How does a binder grip a surface that mixes abundant negative charge with a few basic and greasy side chains? Charged groups are costly to pull out of water unless they find partners, while nonpolar groups need a close fit. That is the problem posed by this site on YtkD, a putative 8-oxo-dGTP diphosphatase from Jeotgalicoccus. The structures and binding effects described here may be plausible, but all are computed and none is measured.

Target sequence: MKTFTDFEGRRVTLENSYVENTKHVLIIPKFNGQFLLTKHKERGVEFPGGKVDEGESLVEGAQRELYEETGGLVGNLHFVGTYTVHDDEETFSKAAFCCNIERLDELKHYYETHGPMLVDDIDDIADDDKSLLLKDDCIVYLYNEVRENGCQ

Starting nanobody: EVQLVESGGGLVEAGGSLRLSCVASGLTSRINALAWFRQVPGQEREFVSHISLSTGSTYYADSVKGRFTISRDNAKNAMYLQMNELKPDDTAVYYCAALPVPVRREDLIEAVEFWGQGTQVTVSS

Here is the predicted structure of the unmutated complex.
Amino acid sequence: MKTFTDFEGRRVTLENSYVENTKHVLIIPKFNGQFLLTKHKERGVEFPGGKVDEGESLVEGAQRELYEETGGLVGNLHFVGTYTVHDDEETFSKAAFCCNIERLDELKHYYETHGPMLVDDIDDIADDDKSLLLKDDCIVYLYNEVRENGCQ
Amino acid sequence: EVQLVESGGGLVEAGGSLRLSCVASGLTSRINALAWFRQVPGQEREFVSHISLSTGSTYYADSVKGRFTISRDNAKNAMYLQMNELKPDDTAVYYCAALPVPVRREDLIEAVEFWGQGTQVTVSS
Repeated sequence: MKTFTDFEGRRVTLENSYVENTKHVLIIPKFNGQFLLTKHKERGVEFPGGKVDEGESLVEGAQRELYEETGGLVGNLHFVGTYTVHDDEETFSKAAFCCNIERLDELKHYYETHGPMLVDDIDDIADDDKSLLLKDDCIVYLYNEVRENGCQ
Repeated sequence: EVQLVESGGGLVEAGGSLRLSCVASGLTSRINALAWFRQVPGQEREFVSHISLSTGSTYYADSVKGRFTISRDNAKNAMYLQMNELKPDDTAVYYCAALPVPVRREDLIEAVEFWGQGTQVTVSS
């Protein structure tokens, strides 16, 4: 288990297993050798993710959030870890996945984002364009694991 | 080849019930949800309900929650929409749809890969 500190000073733990009552997902998707991100209208450039619905599995929610935010379709997601943000009042967890996108559709609406963005490396993104989430040490650690070891 | 065939439409008085059926054949492994959409002439198709093929989870548009129930029968390759407490505003052509992901927003009609031919539901006052 690894420990990080987020941008707000909260303790973050990362473990290689699913955590009970996890309601959020994060996806580190690849398409044709590039990484697929979203341009969030308020937060900036970040990996797709969100909260799963009642009755929705983590995998199903991740597939849905990925498609809704980017148009990316995937049959298989690969679990890469659960990170937990520890807050005095509320603790929450995100299940992180990676995947190789099978098809990228162009959608009429991307909701809270301006749509997908493909990069060879997140370091190619100007720091002012990155969301705080994309600068988060735990998320960067997960990205580097996927970049160096692949998504399998 | 994917084929979706709807049935069960008809004329019913307000407050009544109908059960729509969709027989789905040839579904590929990329299809993970079946859904109902409806269309009033001159308007775009609108989402009604979906059911996940992997988990069986269901989702409903706000306008039909509590009145409509989606279900499926794997042995018959069929999906159903039980429509209760029907209102004149429910009058539409109802379409069966197949999707790669179980979208839950009404404006993601682009996700639909295959459509049925539709079945008319008419609710009289």

Numbering runs sequentially along each chain rather than following an antibody scheme. Each round mutates the parent, meaning the best design so far.

## Round 1

Could Pro102Asp/Glu110Asp cost the binder some of its grip on the target?

Prediction: Yes, the grip loosens, and the starting design remains the parent. Neither version settles into a reliable pose, so contacts cannot explain the difference. Replacing a CDR3 proline with aspartate adds flexibility and negative charge, which may both be unhelpful against an acidic surface.

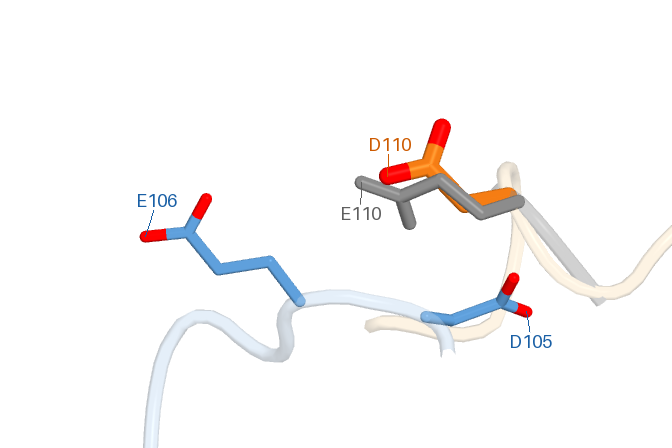
Glu110Asp near target Asp105 and Glu106, with the old binder laid onto the new pose, the old side chain gray, the new one orange and target residues blue. Throughout, dashed lines are the polar contacts of just the one model drawn; the text goes by what most predictions agree on, which may be fewer bonds.

## Round 2

Is Arg105Tyr/Leu108Glu expected to strengthen or weaken binding?

Prediction: It should weaken binding, so the parent stays. Again there is no trustworthy pose before or after. CDR3 loses a positive charge and gains a negative one, which plausibly makes an acidic target harder to approach.

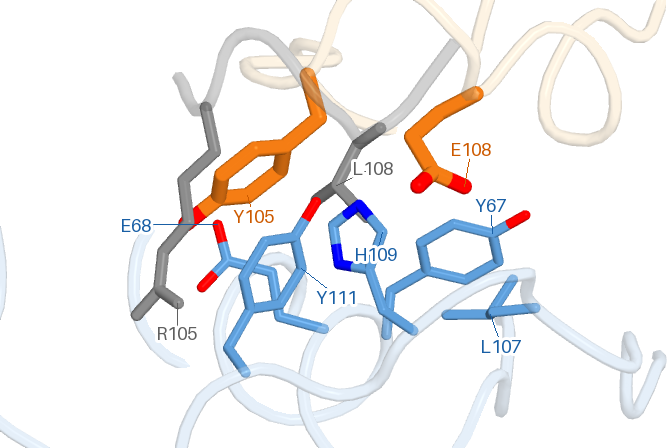
Arg105Tyr/Leu108Glu with target Tyr67, Glu68, Leu107, His109 and Tyr111.

## Round 3

Imagine a binder that differs from the parent only by Ser57Ala/Val101Ile/Glu110Gln. How would its affinity compare?

Prediction: Higher, and this becomes the parent. A well-defined pose emerges. In CDR3, Ile101 rests against target Gln63, Tyr67 and Leu73, while Gln110 hydrogen-bonds to the backbone of target Glu106 and contacts target Leu107. Ala57, in CDR2, only grazes target Gly55. A larger hydrophobe and one less acid both seem to suit the site, though their contributions cannot be separated.

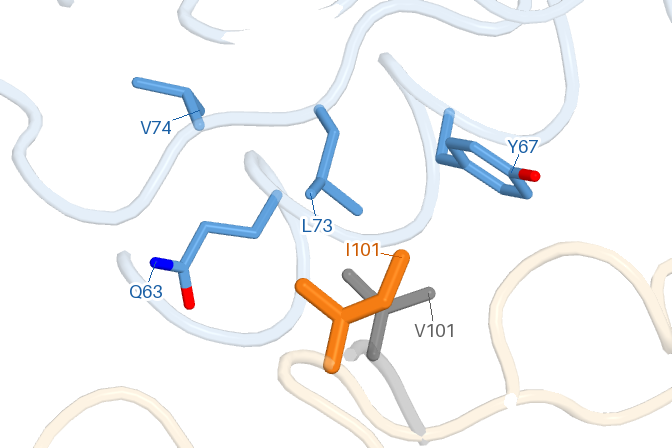
Val101Ile with target Gln63, Tyr67, Leu73 and Val74.

## Round 4

Could Tyr59Gly/Leu108Ile loosen the binder's hold?

Prediction: Yes, the hold loosens and the pose becomes uncertain, so the parent is kept. In the parent, CDR3 Leu108 lies against target Tyr67 and Leu107, and isoleucine's different branching may fit poorly there. Tyr59 makes no lasting target contact, but reducing it to glycine could unsettle CDR2.

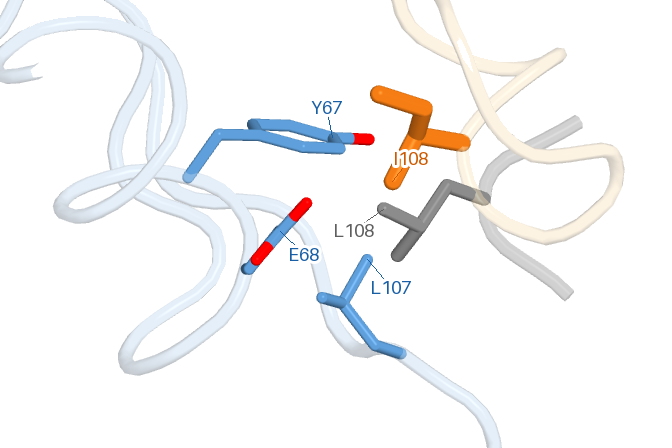
Leu108Ile with target Tyr67, Glu68 and Leu107.

## Round 5

Is Val103Leu/Ile109Thr expected to enhance or reduce affinity?

Prediction: It is expected to enhance affinity, and both mutations carry forward. Neither CDR3 position touches the target steadily before or after, and binder Arg104 even loses a salt bridge to target Glu68. The contacts do not explain the gain, although a change in the loop's preferred shape might.

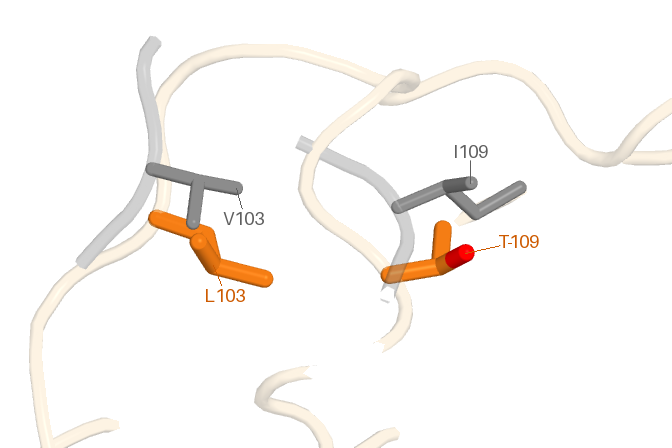
Val103Leu/Ile109Thr, with no target residue close enough to be drawn.

## Round 6

Suppose the parent acquires Ser52Ile/Ala57Met/Arg105Asn. How would the two affinities compare?

Prediction: The mutant's is much lower, with no dependable pose, and the parent stands. CDR2 Ser52 donates a hydrogen bond to target Glu60, which an isoleucine side chain cannot do. Methionine adds bulk where Ala57 skims target Gly55, and asparagine lacks the reach and charge of Arg105, which lies against target Glu68 and Tyr111. Any of these could contribute.

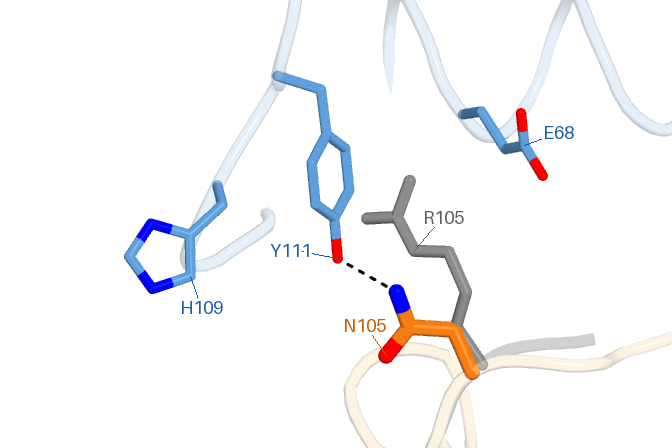
Arg105Asn with target Glu68, His109 and Tyr111.

## Round 7

Could Ser54Gly/Ile101Met/Ala111Ser cost the binder some grip?

Prediction: Yes, a great deal, and the parent is unchanged. The mutant has no clear pose. Glycine removes the CDR2 hydroxyl that bonds to target Glu60. In CDR3, flexible methionine replaces Ile101 against target Gln63, Tyr67 and Leu73, and polar serine replaces Ala111 against the same tyrosine. Polar and nonpolar contacts probably suffer together.

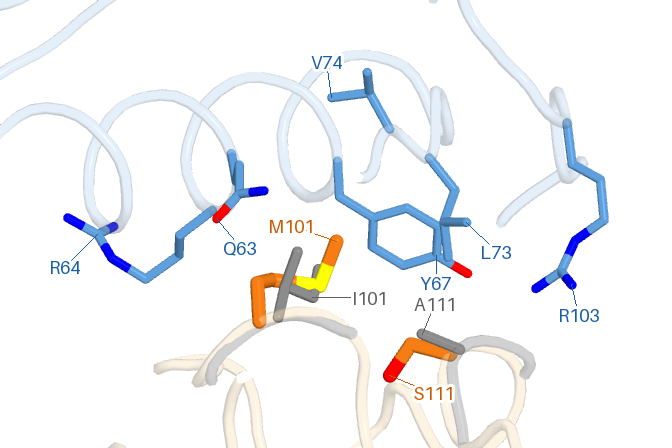
Ile101Met/Ala111Ser with target Gln63, Arg64, Tyr67, Leu73, Val74 and Arg103.

## Round 8

Should Arg104Lys/Gln110Tyr raise or lower affinity?

Prediction: It should lower affinity, so neither mutation is kept. Lys104 preserves arginine's salt bridge to target Asp53 and its packing on target Arg64. Tyr110 leans on target Leu107 and Lys108, but Gln110's backbone hydrogen bond to target Arg103 disappears, as does binder Leu108's contact with target Tyr67. Binder Arg105 gains a salt bridge to target Glu68, and binder Asp107 a hydrogen bond to target Tyr111. These additions apparently fail to offset the losses.

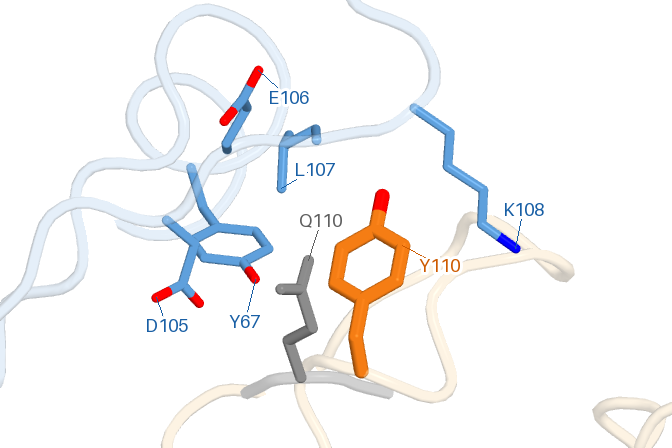
Gln110Tyr with target Tyr67, Asp105, Glu106, Leu107 and Lys108.

## Round 9

Picture the parent with only Ser52Asp/Ile101Ser/Asp107Gln changed. Where would its affinity fall?

Prediction: Far below that of the parent, which stays. No convincing pose remains. Aspartate replaces Ser52's hydrogen bond to target Glu60 with likely repulsion, and serine gives up the nonpolar bulk that Ile101 sets against target Tyr67 and Leu73. CDR3 Asp107 only brushes target His109 and Tyr111, so it has less to lose.

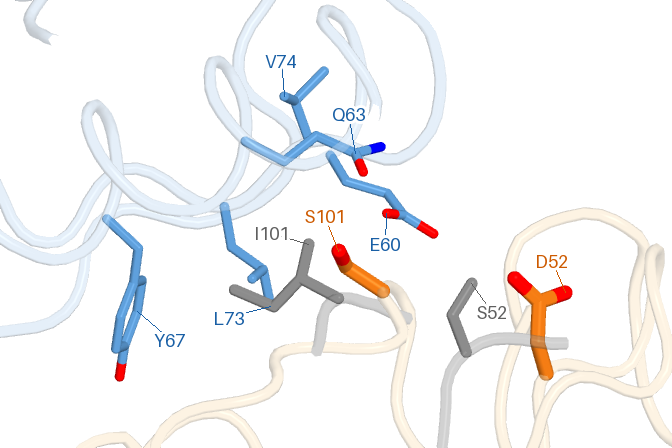
Ile101Ser/Ser52Asp with target Glu60, Gln63, Tyr67, Leu73 and Val74.

## Round 10

Could Ser54Asn/Pro100Thr/Arg104Asn weaken the grip?

Prediction: Yes, severely, leaving the pose unresolved and the parent in place. Asparagine cannot reproduce Arg104's salt bridge to target Asp53, and it alters the geometry where Ser54 bonds to target Glu60. Threonine removes a proline ring that sits on target Leu73 and probably stiffens CDR3.

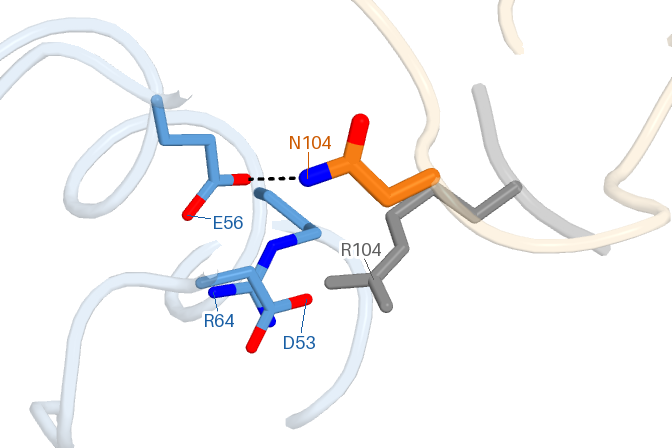
Arg104Asn with target Asp53, Glu56 and Arg64.

## Round 11

Is Ala57Ser/Leu108Ala expected to enhance or reduce affinity?

Prediction: It is expected to enhance affinity greatly, giving a new parent. Where alanine only grazes target Gly55, binder Ser57 hydrogen-bonds to target Glu60. Ala108 gives up leucine's contacts with target Tyr67 and Leu107, and binder Ile101 and Ala111 also stop packing on that tyrosine. Meanwhile, binder Leu103 settles onto target Arg64, and binder Arg104 adds a salt bridge to target Glu56. The added hydroxyl, a reseated CDR3 or both may account for the gain.

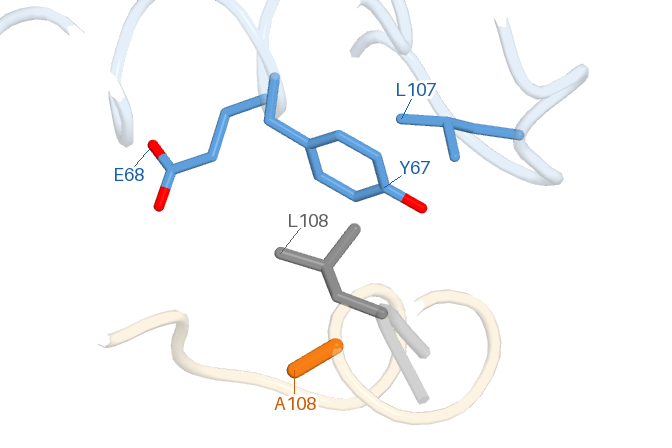
Leu108Ala with target Tyr67, Glu68 and Leu107.

## Round 12

Imagine a version differing only by Leu103Ser/Gln110Gly. How would its affinity compare with the parent's?

Prediction: Much lower, without a credible pose, so the parent is retained. Binder Leu103 now covers target Arg64 and Tyr67, and Gln110 bonds to the backbone of target Glu106. Serine is probably too small and polar for the first job, and glycine has no side chain for the second.

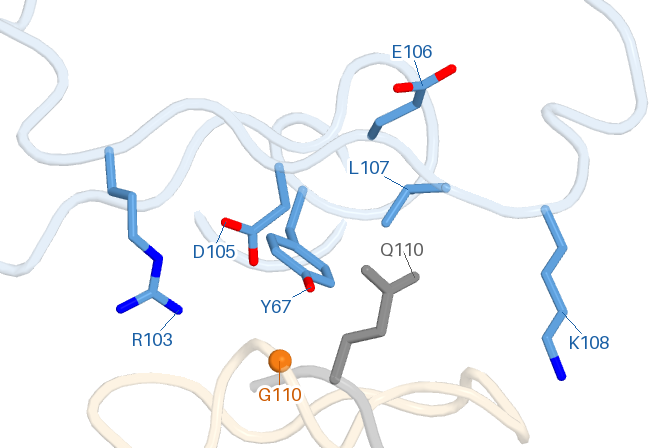
Gln110Gly with target Tyr67, Arg103, Asp105, Glu106, Leu107 and Lys108.

## Round 13

Could Ser54Asp/Pro102Arg/Glu113Tyr cost the binder some of its hold?

Prediction: Yes, much of it, along with a defined pose, and the parent stays. Ser54 now only skims target Glu60, but aspartate would put like charges close together. Pro102 packs on that glutamate, and arginine, though complementary in charge, may disrupt the loop's shape. CDR3 Glu113 makes only glancing contact with target Arg103, so tyrosine's effect is hard to judge.

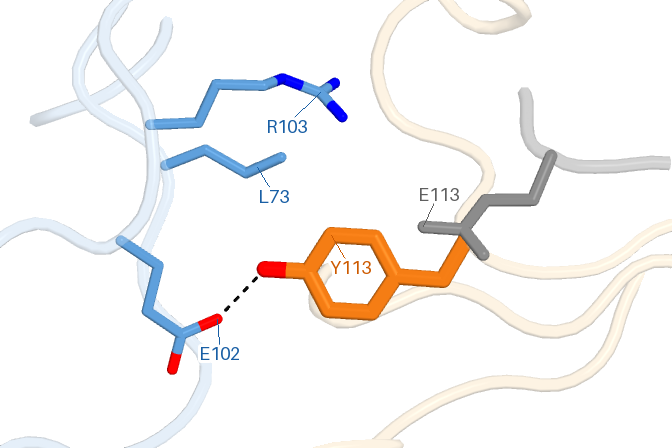
Glu113Tyr with target Leu73, Glu102 and Arg103.

## Round 14

Is Thr55Ala/Arg105Met/Ala111Arg likely to strengthen or weaken binding?

Prediction: It is likely to weaken binding sharply, and it is not adopted. The pose becomes unreliable. CDR2 Thr55 both packs on and hydrogen-bonds to target Glu60, and alanine lacks its hydroxyl. Methionine removes Arg105's charge near target Glu68, while arginine at binder position 111 could crowd target Tyr67 and repel target Arg103, both lightly touched by Ala111.

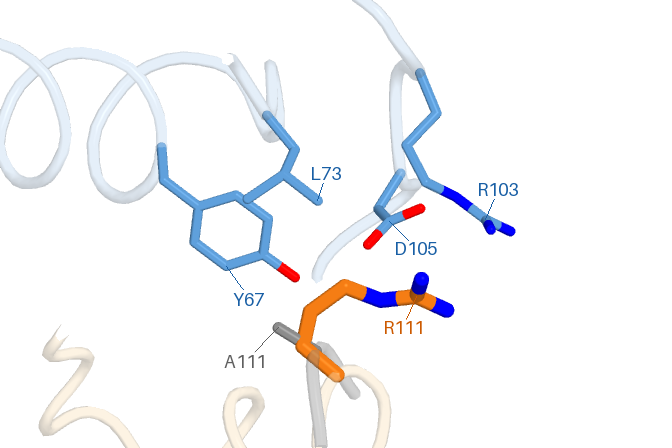
Ala111Arg with target Tyr67, Leu73, Arg103 and Asp105.

## Round 15

Suppose Ser52His/Ser57Ala is the only difference from the parent. How would affinity compare?

Prediction: It is far lower, with no settled pose, and the parent remains. Both binder serines hydrogen-bond to target Glu60. Earlier parents dock with Ala57, so suspicion falls on the bulky His52, or on losing two hydroxyls at once.

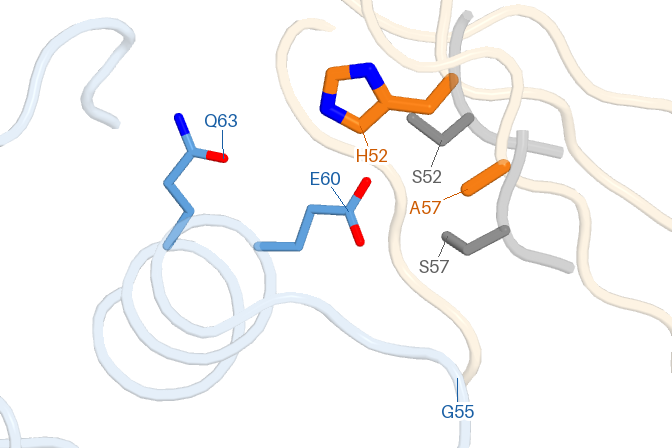
Ser52His/Ser57Ala with target Gly55, Glu60 and Gln63.

## Round 16

Could Thr55Ser/Ile101Val/Gln110Glu loosen the grip?

Prediction: Yes, drastically, and the parent is kept. Modest as the mutations look, the pose is no longer secure. Thr55 loses a methyl group beside target Glu60, and Ile101 loses one against target Gln63 and Leu73. Glutamate cannot donate a hydrogen bond as Gln110 can at the backbone of target Glu106, and it brings negative charge to an acidic loop.

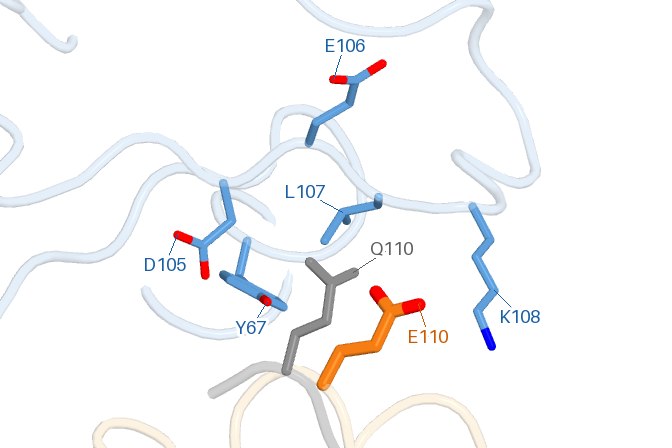
Gln110Glu with target Tyr67, Asp105, Glu106, Leu107 and Lys108.

## Round 17

Is Thr55Gln/Arg104Glu/Asp107Glu expected to enhance or reduce affinity?

Prediction: It is expected to reduce affinity greatly, so the parent stands. Binder Glu104 forms a salt bridge with target Arg64, but it forfeits arginine's bridges to target Asp53 and Glu56 and faces like charge from both, as well as from target Glu68. Gln55 touches target Ser57 and Glu60 without threonine's hydrogen bond. Binder Glu107 firms up contact with target Tyr67, Leu107 and Tyr111, hydrogen-bonding to the last, but this evidently does not compensate.

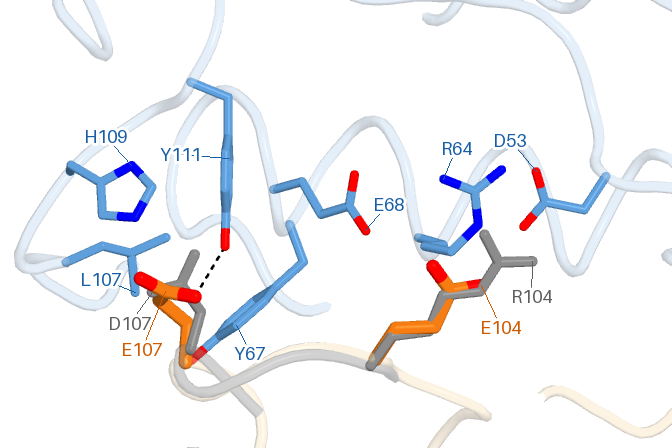
Arg104Glu/Asp107Glu with target Asp53, Arg64, Tyr67, Glu68, Leu107, His109 and Tyr111.

## Round 18

Imagine the parent altered only by Arg30Ser/Ser57Tyr/Asp107Ala. How would its affinity compare?

Prediction: Higher, and all three mutations are kept. Tyr57 trades serine's hydrogen bond to target Glu60 for packing on target Gly55 and Glu56. Binder Ala107 replaces a loosely engaged acid and rests on target Tyr67, as binder Ala111 does once more. Binder Thr55 loses its packing on target Glu60 but keeps the hydrogen bond. CDR1 position 30 has no steady target contact either way. Added nonpolar contact and the loss of an interface acid plausibly explain the gain.

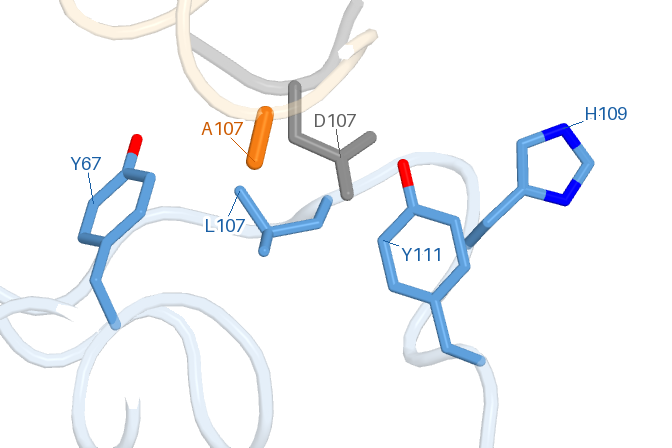
Asp107Ala with target Tyr67, Leu107, His109 and Tyr111.

## What the target wants

The design from round 18 is the best overall, with a confidently modelled interface and predicted binding far stronger than the starting nanobody's.

Final sequence: EVQLVESGGGLVEAGGSLRLSCVASGLTSSINALAWFRQVPGQEREFVSHISLSTGYTYYADSVKGRFTISRDNAKNAMYLQMNELKPDDTAVYYCAALPIPLRREAATQAVEFWGQGTQVTVSS

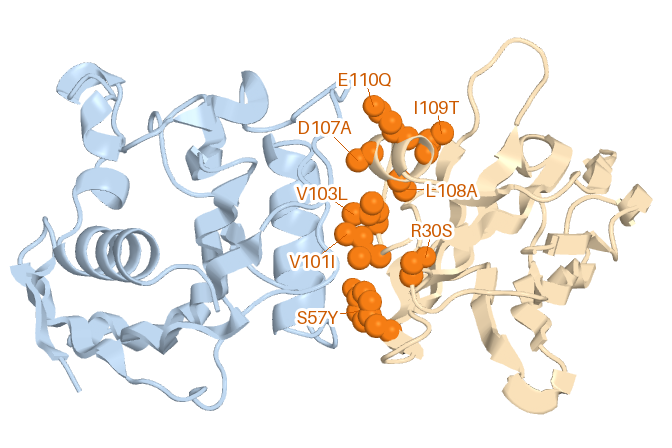
The final complex, with the target pale blue, the binder pale orange and side chains that differ from the start shown as orange spheres.

Because mutations come in groups, individual preferences are inferences. The predictions favor small hydroxyl side chains at binder positions 52 and 55 to bond with target Glu60, and serine at neighboring position 54. Position 57 accommodates either a serine that joins this network or a tyrosine that lies on the adjacent target loop.

In CDR3, they favor a shaped nonpolar surface: Pro100 and Ile101 on target Leu73, Pro102 on target Glu60, Leu103 on target Arg64 and Tyr67, and alanines at 107 and 111 on that tyrosine. Alanine also suits binder position 108. Around this surface, binder Arg104 pairs with target Asp53 and Glu56, binder Arg105 with target Glu68, and framework Glu44 with target Lys108, while neutral Gln110 bonds to the backbone of target Glu106.

The predictions disfavor acids at binder positions 52, 54, 104 and 110, bulk at 52, removal of the CDR3 prolines or arginines, and smaller side chains in place of Ile101 or Leu103.